Biochemist: How does an antibody cover a helical surface where aromatic and aliphatic side chains lie among acids and bases? It has to bury the greasy parts without stranding the charges. Our target is the N-terminal Ras-GEF domain of Caenorhabditis elegans Rap guanine nucleotide exchange factor 1.

The target sequence is: CGYSVMAGKAEKILEYVLETRIDALGDDISELDVFVEDFILTHDAFMPDNTVCNFLKSYYFRTPYRATRDSITDSCTEEVRCKRRVVQFVYVWCSLLRVNFFLNPVTNSFVEELFCHVIDDRKRLGGMEDILTRIGSIR

The starting antibody Fv is: VH: QVQLVQSGAEVKKPGASVKVSCKAFGYTKDYSEIHWVRQAPGQGLEWVGWIVVEVDWERYAQKFQGRVTMTRDTSISTAYMELSRLRSDDTAVYYCARGSPKVQDAFDSWGQGTMVTVSS VL: DIQMTQSPSSVSASVGDRVTIACQASQYIRKRLNWYQQRPGKAPQLLIYAASKLHSGVPSRFSGSGSGTDFTLTINSLQPEDFATYYCQQYRRLPLTFGGGTKLEIK

Predicted structure:
């Protein structure tokens, strides 16, 4: 029961980070948010790298709402927003850990997988160019 | 417009614990990020810690680690700070404060403060 | 921890004067600095965030400047309600830290 509660709590924390702290950075990704930095440097105690990556992948593929006639553009915008949040988080994560990010086979493999997903999604979604540029700069 | 209302003054003996509450009114849909800041009589401001109410994620200044616990009760929109093993130098006004989503960690709403007096 | 040093610790001034308060960070904090006003017996109130951005409802006679480690709060044409204590606060690193305060007193 302790493990089950901790896993749910960890995912809620990461969701908060993506939806508030990462969003607040906007296009000024070079500015480190103090709590994002704290999360990245301390998460091993409660959320292993593979668990972080699995959640990020799940979040990347969210489709927040089935579109109604008048909301279909909003649904697509929110889908792209989720993808942008994930790529921005990974960019900050890599920027903080530098070489150690790539020496870790879990995080290194995740970046390659994420890059492929962004390329695929660019084929069907508008607004992916900045995301593609950012994930490309990580590789 | 968010308003923060804190519990009343407390007088404690050394070694005791105190639990201060901070109730938020006029909430929006944003996450509630509550900071705790204290001020000893005639002295400056000192950050104690922070909690994200909705996800129960907290961080404390190292000076207080092991003696402070920040909790919440989302059903009544209330955050708590509990400080244990009180010493006379813990005598201070304890404030809760909230940042806005646009200006994280800038405290644009403050509670009225709770005086905690620790005396023999 | 990032130490915040304010100067002067107190200043006496008259209504209509211009006052400048300095704040220095022990480490580079870019523009991650806030200024607060605290009147006696009251909670602090936010004046300026991000070093130079005026909080909603704050009179334009208040201004902030600086980047990196050296920051300034300026009050042009002091009003009676401006006699208070002023604090800077950094938010670049945990723990969040405040300057020691500058008490502005009526001459």
């Amino acid at each position: 029961c302790g493990y089950s509660v901790m896993a749910g709590k960890a995912e809620k924390i990461l969701e908060y980070v993506l939806e508030t702290r990462i969003d607040a950075l906007g296009d000024d990704i070079s500015e480190l948010d103090v709590f994002v930095e704290d999360f990245i440097l301390t998460h091993d105690a409660f959320m292993p790298d593979n668990t972080v990556c699995n959640f990020l992948k799940s979040y990347y593929f969210r489709t927040p709402y089935r579109a109604t006639r008048d909301s279909i553009t909003d649904s697509c915008t929110e889908e792209v927003r989720c993808k942008r949040r994930v790529v921005q988080f990974v960019y900050v994560w890599c920027s903080l850990l530098r070489v150690n990010f790539f020496l870790n086979p879990v995080t290194n493999s995740f970046v390659e997988e994420l890059f492929c997903h962004v390329i695929d999604d660019r084929k069907r979604l508008g607004g992916m160019e900045d995301i593609l540029t950012r994930i490309g700069s990580i590789r | 417009q968010v308003q923060l209302v804190q519990s009343g003054a407390e007088v404690k003996k050394p070694g005791a614990s105190v639990k201060v509450s901070c109730k938020a009114f006029g909430y929006t849909k944003d996450y509630s990020e509550i900071h705790w800041v204290r001020q000893a009589p005639g002295q400056g401001l000192e950050w104690v810690g922070w909690i994200v109410v909705e996800v129960d994620w907290e961080r404390y200044a190292q000076k207080f680690q092991g003696r402070v616990t920040m909790t919440r009760d989302t059903s009544i929109s209330t955050a708590y700070m509990e400080l244990s093993r009180l010493r006379s130098d813990d005598t201070a006004v304890y404030y809760c404060a909230r940042g806005s989503p646009k200006v994280q960690d800038a405290f644009d709403s403050w509670g009225q403060g709770t005086m905690v007096t620790v005396s023999s | 921890d990032i130490q915040m040093t304010q100067s002067p610790s107190s200043v006496s001034a008259s209504v209509g004067d211009r006052v400048t308060i300095a704040c220095q960070a022990s480490q580079y904090i870019r523009k991650r600095l806030n200024w607060y006003q605290q009147r006696p017996g009251k909670a602090p109130q936010l004046l300026i965030y991000a070093a130079s951005k005026l909080h909603s409802g704050v009179p334009s006679r208040f201004s902030g400047s600086g980047s990196g480690t050296d920051f300034t709060l300026t009050i042009n044409s002091l009003q009676p309600e401006d006699f208070a204590t002023y604090y800077c606060q950094q938010y670049r690193r945990l723990p969040l830290t405040f300057g020691g305060g500058t008490k502005l007193e009526i001459k």

Structural biologist: Every structure and outcome here comes from computation, with nothing measured. H: and L: mark the binder's heavy and light chains, target residues have no prefix, and numbering runs sequentially along each chain. Each step is compared with the baseline, the best design so far.

Biochemist: In CDR-H3, H:Q104 hydrogen-bonds to R21 and the T20 backbone. In CDR-L1, L:R30 pairs with E31 and bonds to the S30 backbone. If we swap in H:Q104K and L:R30Y, does the binder hold on any differently?

Structural biologist: Yes, it is predicted to hold on better, and both swaps enter the baseline. Yet the lysine only grazes R21 and the tyrosine finds no steady partner, so the contacts don't explain the gain.

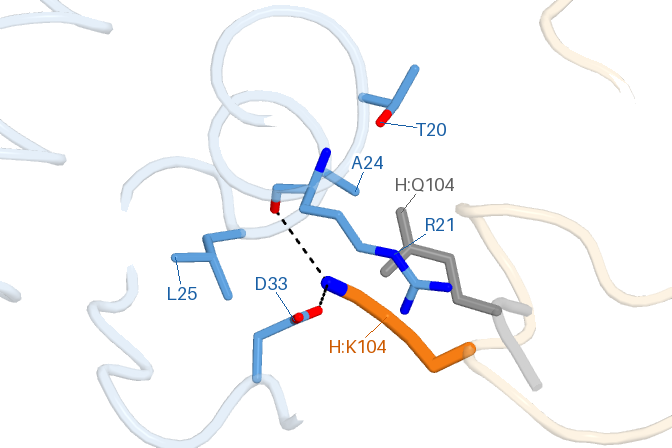
H:Q104K near T20, R21 and D33, with the old side chain gray, the new one orange and target residues blue. Dashes in these pictures mark polar contacts in a single prediction; only those that persist from model to model count as bonds in the text.

Biochemist: H:Y31 in CDR-H1 lies against Y16 and T20 and hydrogen-bonds to E19. H:P101 has no steady contact, and L:L94 in CDR-L3 meets V34, F35 and D38. How is binding affected by H:Y31L, H:P101T and L:L94I?

Structural biologist: Negatively, in the prediction, so the baseline stays. L:I94 keeps the same partners, but H:L31 loses the tyrosine's, and H:R59 loses its hydrogen bond to T42. I suspect the missing tyrosine, though the swaps aren't separated.

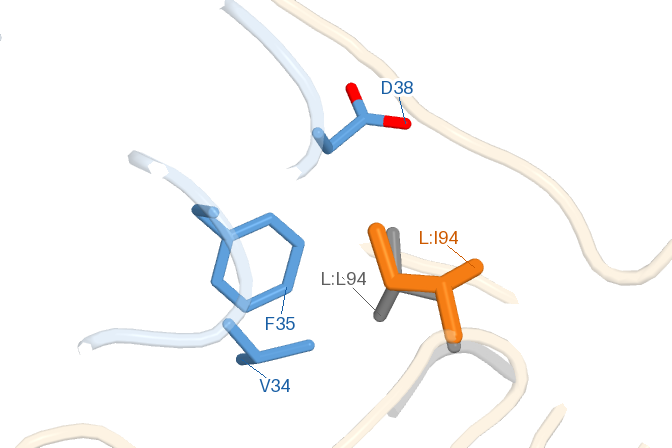
L:L94I beside V34, F35 and D38.

Biochemist: In the baseline, L:R93 just brushes V34 and E37. Does L:R93W weaken or strengthen the association?

Structural biologist: Neither, as modelled, and the arginine stays. Tryptophan brushes the same pair, which suggests that this position offers a large ring little to bury itself against.

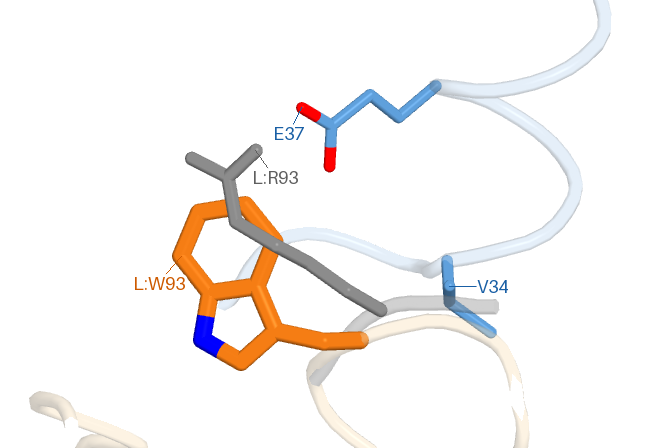
L:R93W beside V34 and E37.

Biochemist: H:H35 grazes F35. In CDR-H2, H:V55 rests on K12 and Y16, while H:W57 sits among I13, Y16, V17, F35 and F39. What is the expected effect of H:H35V, H:V55R and H:W57V?

Structural biologist: They are expected to diminish binding greatly, and none is kept. H:V35 has no steady contact, H:R55 meets Y16 and pairs with E19, and H:V57 reaches only K12 and I13. New salt bridges probably cannot repay the loss of a large ring from that hydrophobic patch, although all three swaps may contribute.

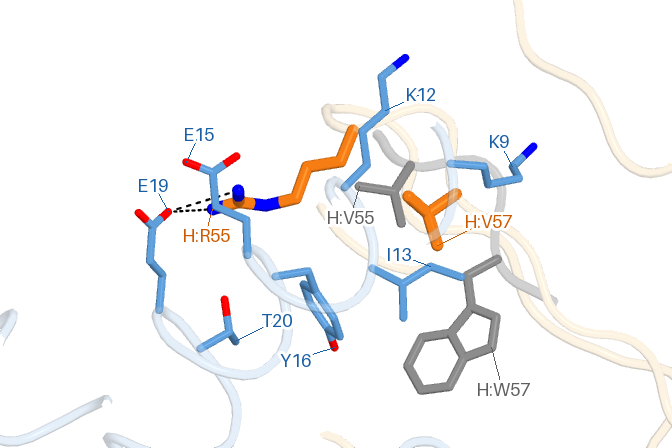
H:W57V and H:V55R near K12, I13, Y16 and E19.

Biochemist: H:E33 hydrogen-bonds to Y16 and forms a salt bridge with R21. H:K104 grazes R21, and L:L94 covers V34, F35 and D38. With H:E33Q, H:K104F and L:L94K, does the hold change?

Structural biologist: Yes, the predicted hold is far poorer, so the baseline stands. The binder cannot be placed reliably, leaving no new contacts to interpret. Neutralizing a partner of R21 and putting a charge beside V34 and F35 are both plausible costs.

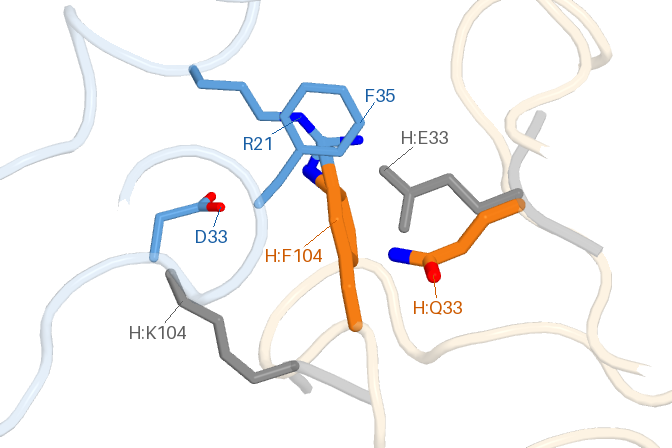
H:K104F and H:E33Q with R21, D33 and F35, the earlier binder superimposed on the new pose.

Biochemist: H:S32 has no steady partner, L:Y91 skims V34, and L:R92 pairs with E37. What do H:S32L, L:Y91N and L:R92L do to binding?

Structural biologist: Very little, by the prediction, and none carries forward. H:L32 remains unengaged, L:N91 skims V34, and L:L92 trades the salt bridge for packing against E31. The heavy chain gains contact with F35 and D38, so gains and losses may cancel.

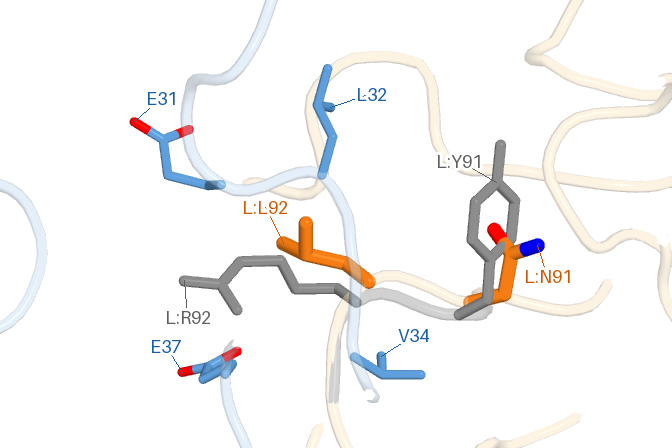
L:R92L and L:Y91N near E31, L32, V34 and E37.

Biochemist: H:H35 lightly touches F35, and L:R32 hydrogen-bonds to the backbone of the target's L32. Do H:H35Y and L:R32F weaken or strengthen the association?

Structural biologist: They are computed to do neither, so the baseline is unchanged. H:Y35 hydrogen-bonds to R21 and L:F32 leans on E31, while H:E33 loses its bridge to R21. This looks like an even exchange of interactions.

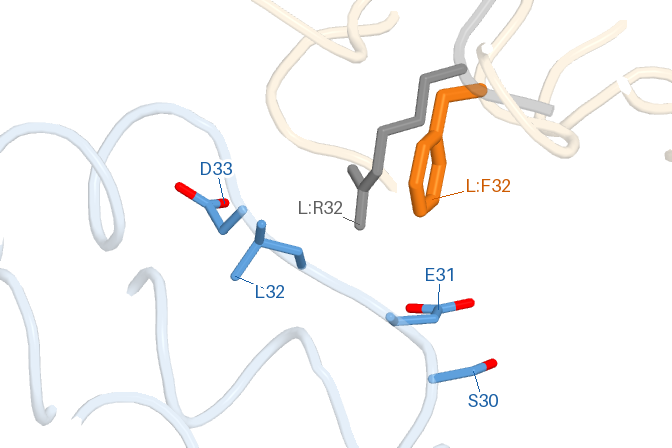
L:R32F beside the target's S30, E31, L32 and D33.

Biochemist: H:V55 contacts K12 and Y16, whereas H:E58 and H:P101 touch nothing consistently. What should we expect from H:V55I, H:E58I and H:P101V?

Structural biologist: They are expected to enhance binding, and all three join the baseline. H:I55 adds I13 to its partners, while the other two still lack steady contacts. Fuller hydrophobic packing may outweigh the loss of the H:E33 bridge to R21, but no single swap can take the credit.

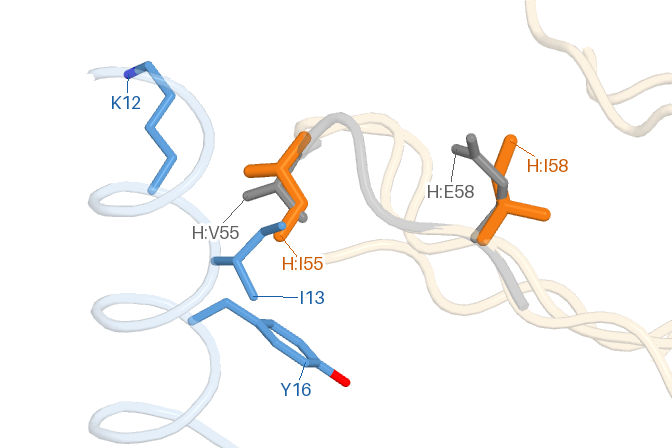
H:V55I and H:E58I with K12, I13 and Y16.

Biochemist: Nearby, H:V52 rests against Y16. If we swap in H:V52I, does the binder hold on differently?

Structural biologist: Yes, it is predicted to lose some hold, so valine stays. Isoleucine reaches F35 as well as Y16, but H:E33 and H:W50 stop packing against Y16, and H:I55 leaves K12. Despite gains elsewhere, the extra bulk may unsettle its neighbours.

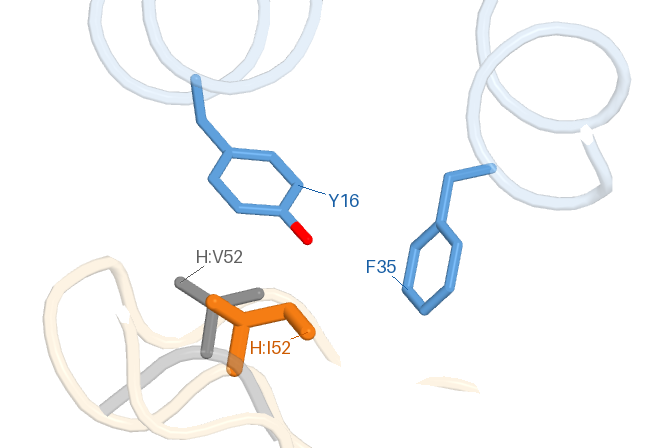
H:V52I beside Y16 and F35.

Biochemist: H:H35 now sits against F35, H:I55 against K12, I13 and Y16, and H:K104 against R21. How is binding affected by H:H35I, H:I55W and H:K104E?

Structural biologist: Very negatively, in the model, and all are dropped. No trustworthy arrangement emerges, so any reason is conjecture. Tryptophan may crowd the helix, or glutamate may be repelled by the acidic stretch around E31 and D33.

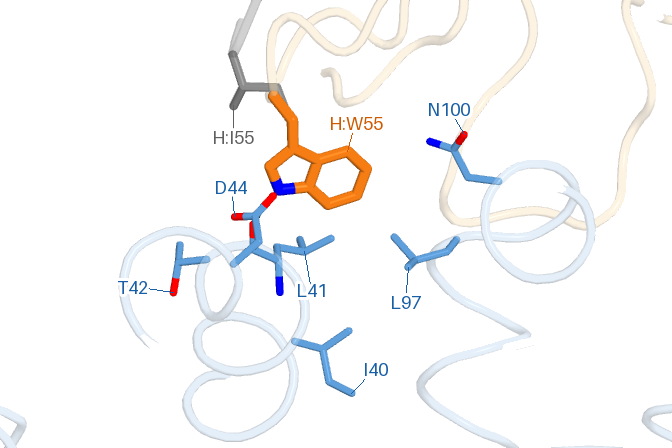
H:I55W with I40, L41, T42 and D44, the earlier binder superimposed on the new pose.

Biochemist: H:I55 has those same partners, L:Y30 grazes S30, and L:R92 lies on the target's L32 while pairing with E37. Do H:I55V, L:Y30S and L:R92Y weaken or strengthen the association?

Structural biologist: Neither, by the prediction, so we keep the baseline. Valine retains the isoleucine's partners, serine hydrogen-bonds to E31, and tyrosine only skims V34 and E37. The new hydrogen bond may help offset the lost pairing with E37.

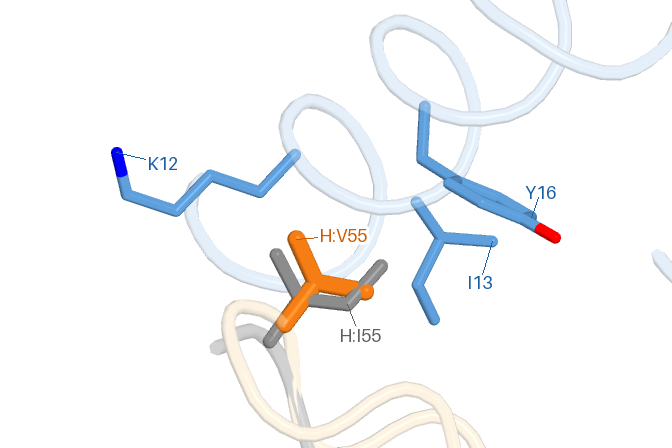
H:I55V beside K12, I13 and Y16.

Biochemist: Take L:R92 again, with its contacts to L32 and E37 on the target. What is the expected effect of L:R92Y alone?

Structural biologist: It is expected to diminish binding, so arginine stays. Tyrosine again makes only glancing contact with V34 and E37, and cannot form a salt bridge. That suggests the charge is useful, and that companion swaps mask its loss in the earlier leucine and tyrosine variants.

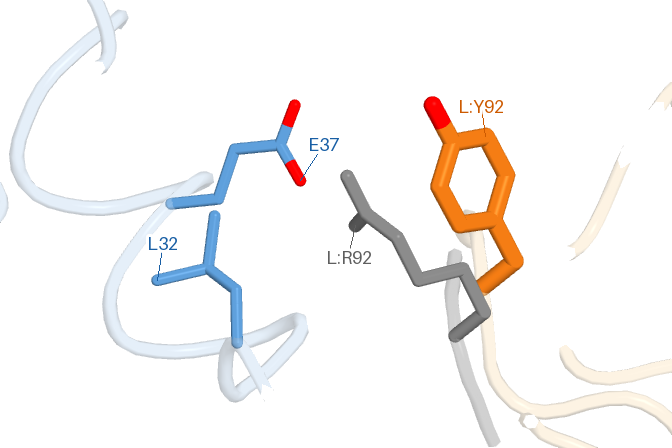
L:R92Y beside the target's L32 and E37.

Biochemist: H:Y31 engages Y16, E19 and T20, and H:W57 spans I13, Y16, V17, F35 and F39. With H:Y31T and H:W57M, does the hold change?

Structural biologist: Yes, the modelled hold is far weaker, and neither is kept. Threonine retains only Y16, and methionine only I13 and F35. Smaller side chains apparently cannot replace these rings, which fits the earlier steps, though neither position is changed alone.

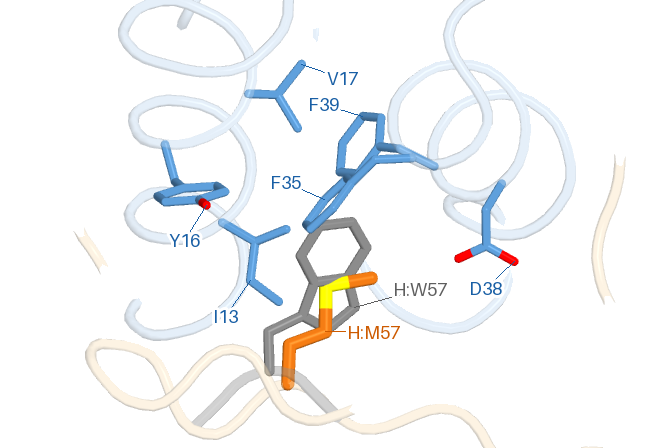
H:W57M among I13, Y16, V17, F35 and F39.

Biochemist: H:R59 in CDR-H2 lies against F35 and D38, forms a salt bridge with D38 and hydrogen-bonds to T42. How does H:R59Q affect binding?

Structural biologist: The predicted effect is strongly negative, so arginine remains. Glutamine keeps only F35, and H:I55 and H:W57 lose some packing too. Arginine's length and charge probably let it engage D38 and T42 together, steadying the whole loop.

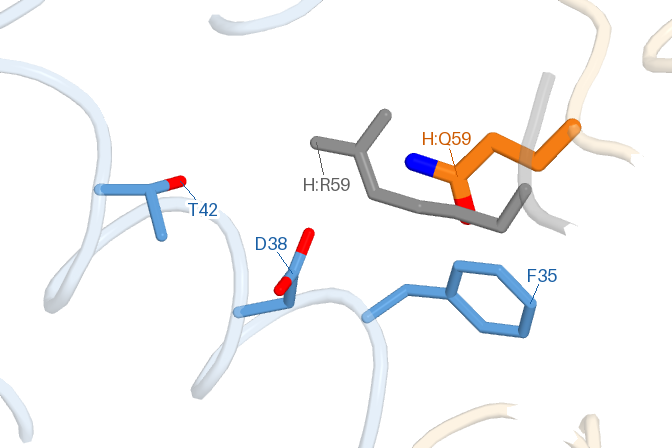
H:R59Q beside F35, D38 and T42.

Biochemist: L:Y91 makes only glancing contact with V34. Does L:Y91N by itself weaken or strengthen the association?

Structural biologist: It strengthens it, in the prediction, and enters the baseline. Asparagine also just skims V34, so the effect seems indirect. H:E33 regains its bridge to R21 and, with H:V52, now meets F35, though some other packing is lost. A smaller residue may let the heavy chain settle differently. In its earlier appearance, the accompanying loss of L:R92 may hide that benefit.

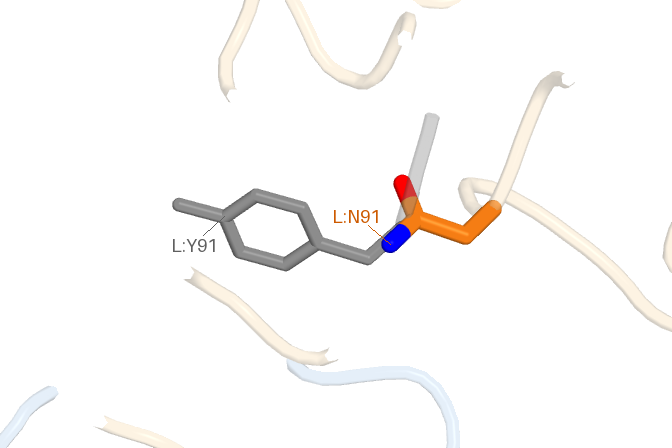
L:Y91N, with no target residue near enough to be drawn.

Biochemist: Which design comes out best overall?

Structural biologist: This baseline, carrying H:V55I, H:E58I, H:P101V, H:Q104K, L:R30Y and L:Y91N. It is predicted to bind far better than the start, with a confidently modelled interface. Here H:K104 pairs with E31, H:V101 rests on R21, and L:Y30 lies against I29 and S30.

Its sequence is: VH: QVQLVQSGAEVKKPGASVKVSCKAFGYTKDYSEIHWVRQAPGQGLEWVGWIVVEIDWIRYAQKFQGRVTMTRDTSISTAYMELSRLRSDDTAVYYCARGSVKVKDAFDSWGQGTMVTVSS VL: DIQMTQSPSSVSASVGDRVTIACQASQYIYKRLNWYQQRPGKAPQLLIYAASKLHSGVPSRFSGSGSGTDFTLTINSLQPEDFATYYCQQNRRLPLTFGGGTKLEIK

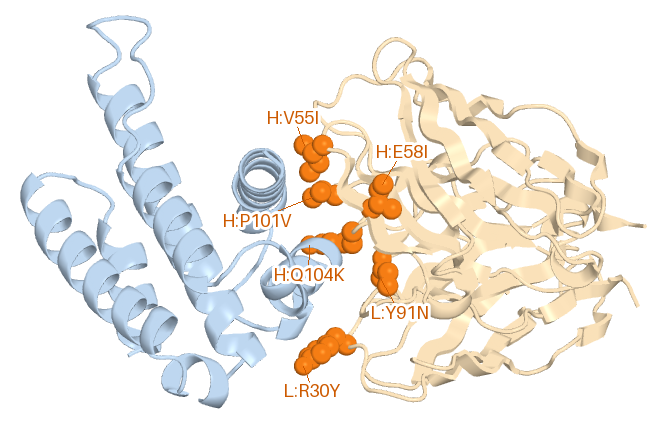
The whole final complex, with the target pale blue, the binder pale orange and side chains that differ from the start as orange spheres.

Biochemist: So what does this target want from a binder?

Structural biologist: The predictions favor broad aromatic cover, with H:W57 over the patch around I13, Y16 and F35, and H:Y31 on Y16 and T20. Around those rings they favor modest aliphatic residues: valine at H:52, isoleucine or valine at H:55, and leucine at L:94. At L:91, asparagine fares better than tyrosine.

They also favor matched charges, most clearly H:R59 at D38, then L:R92 at E37 and, less certainly, H:E33 at R21. They argue against shrinking the two rings, neutralizing those charged partners, or adding bulk at H:52 just to gain a contact.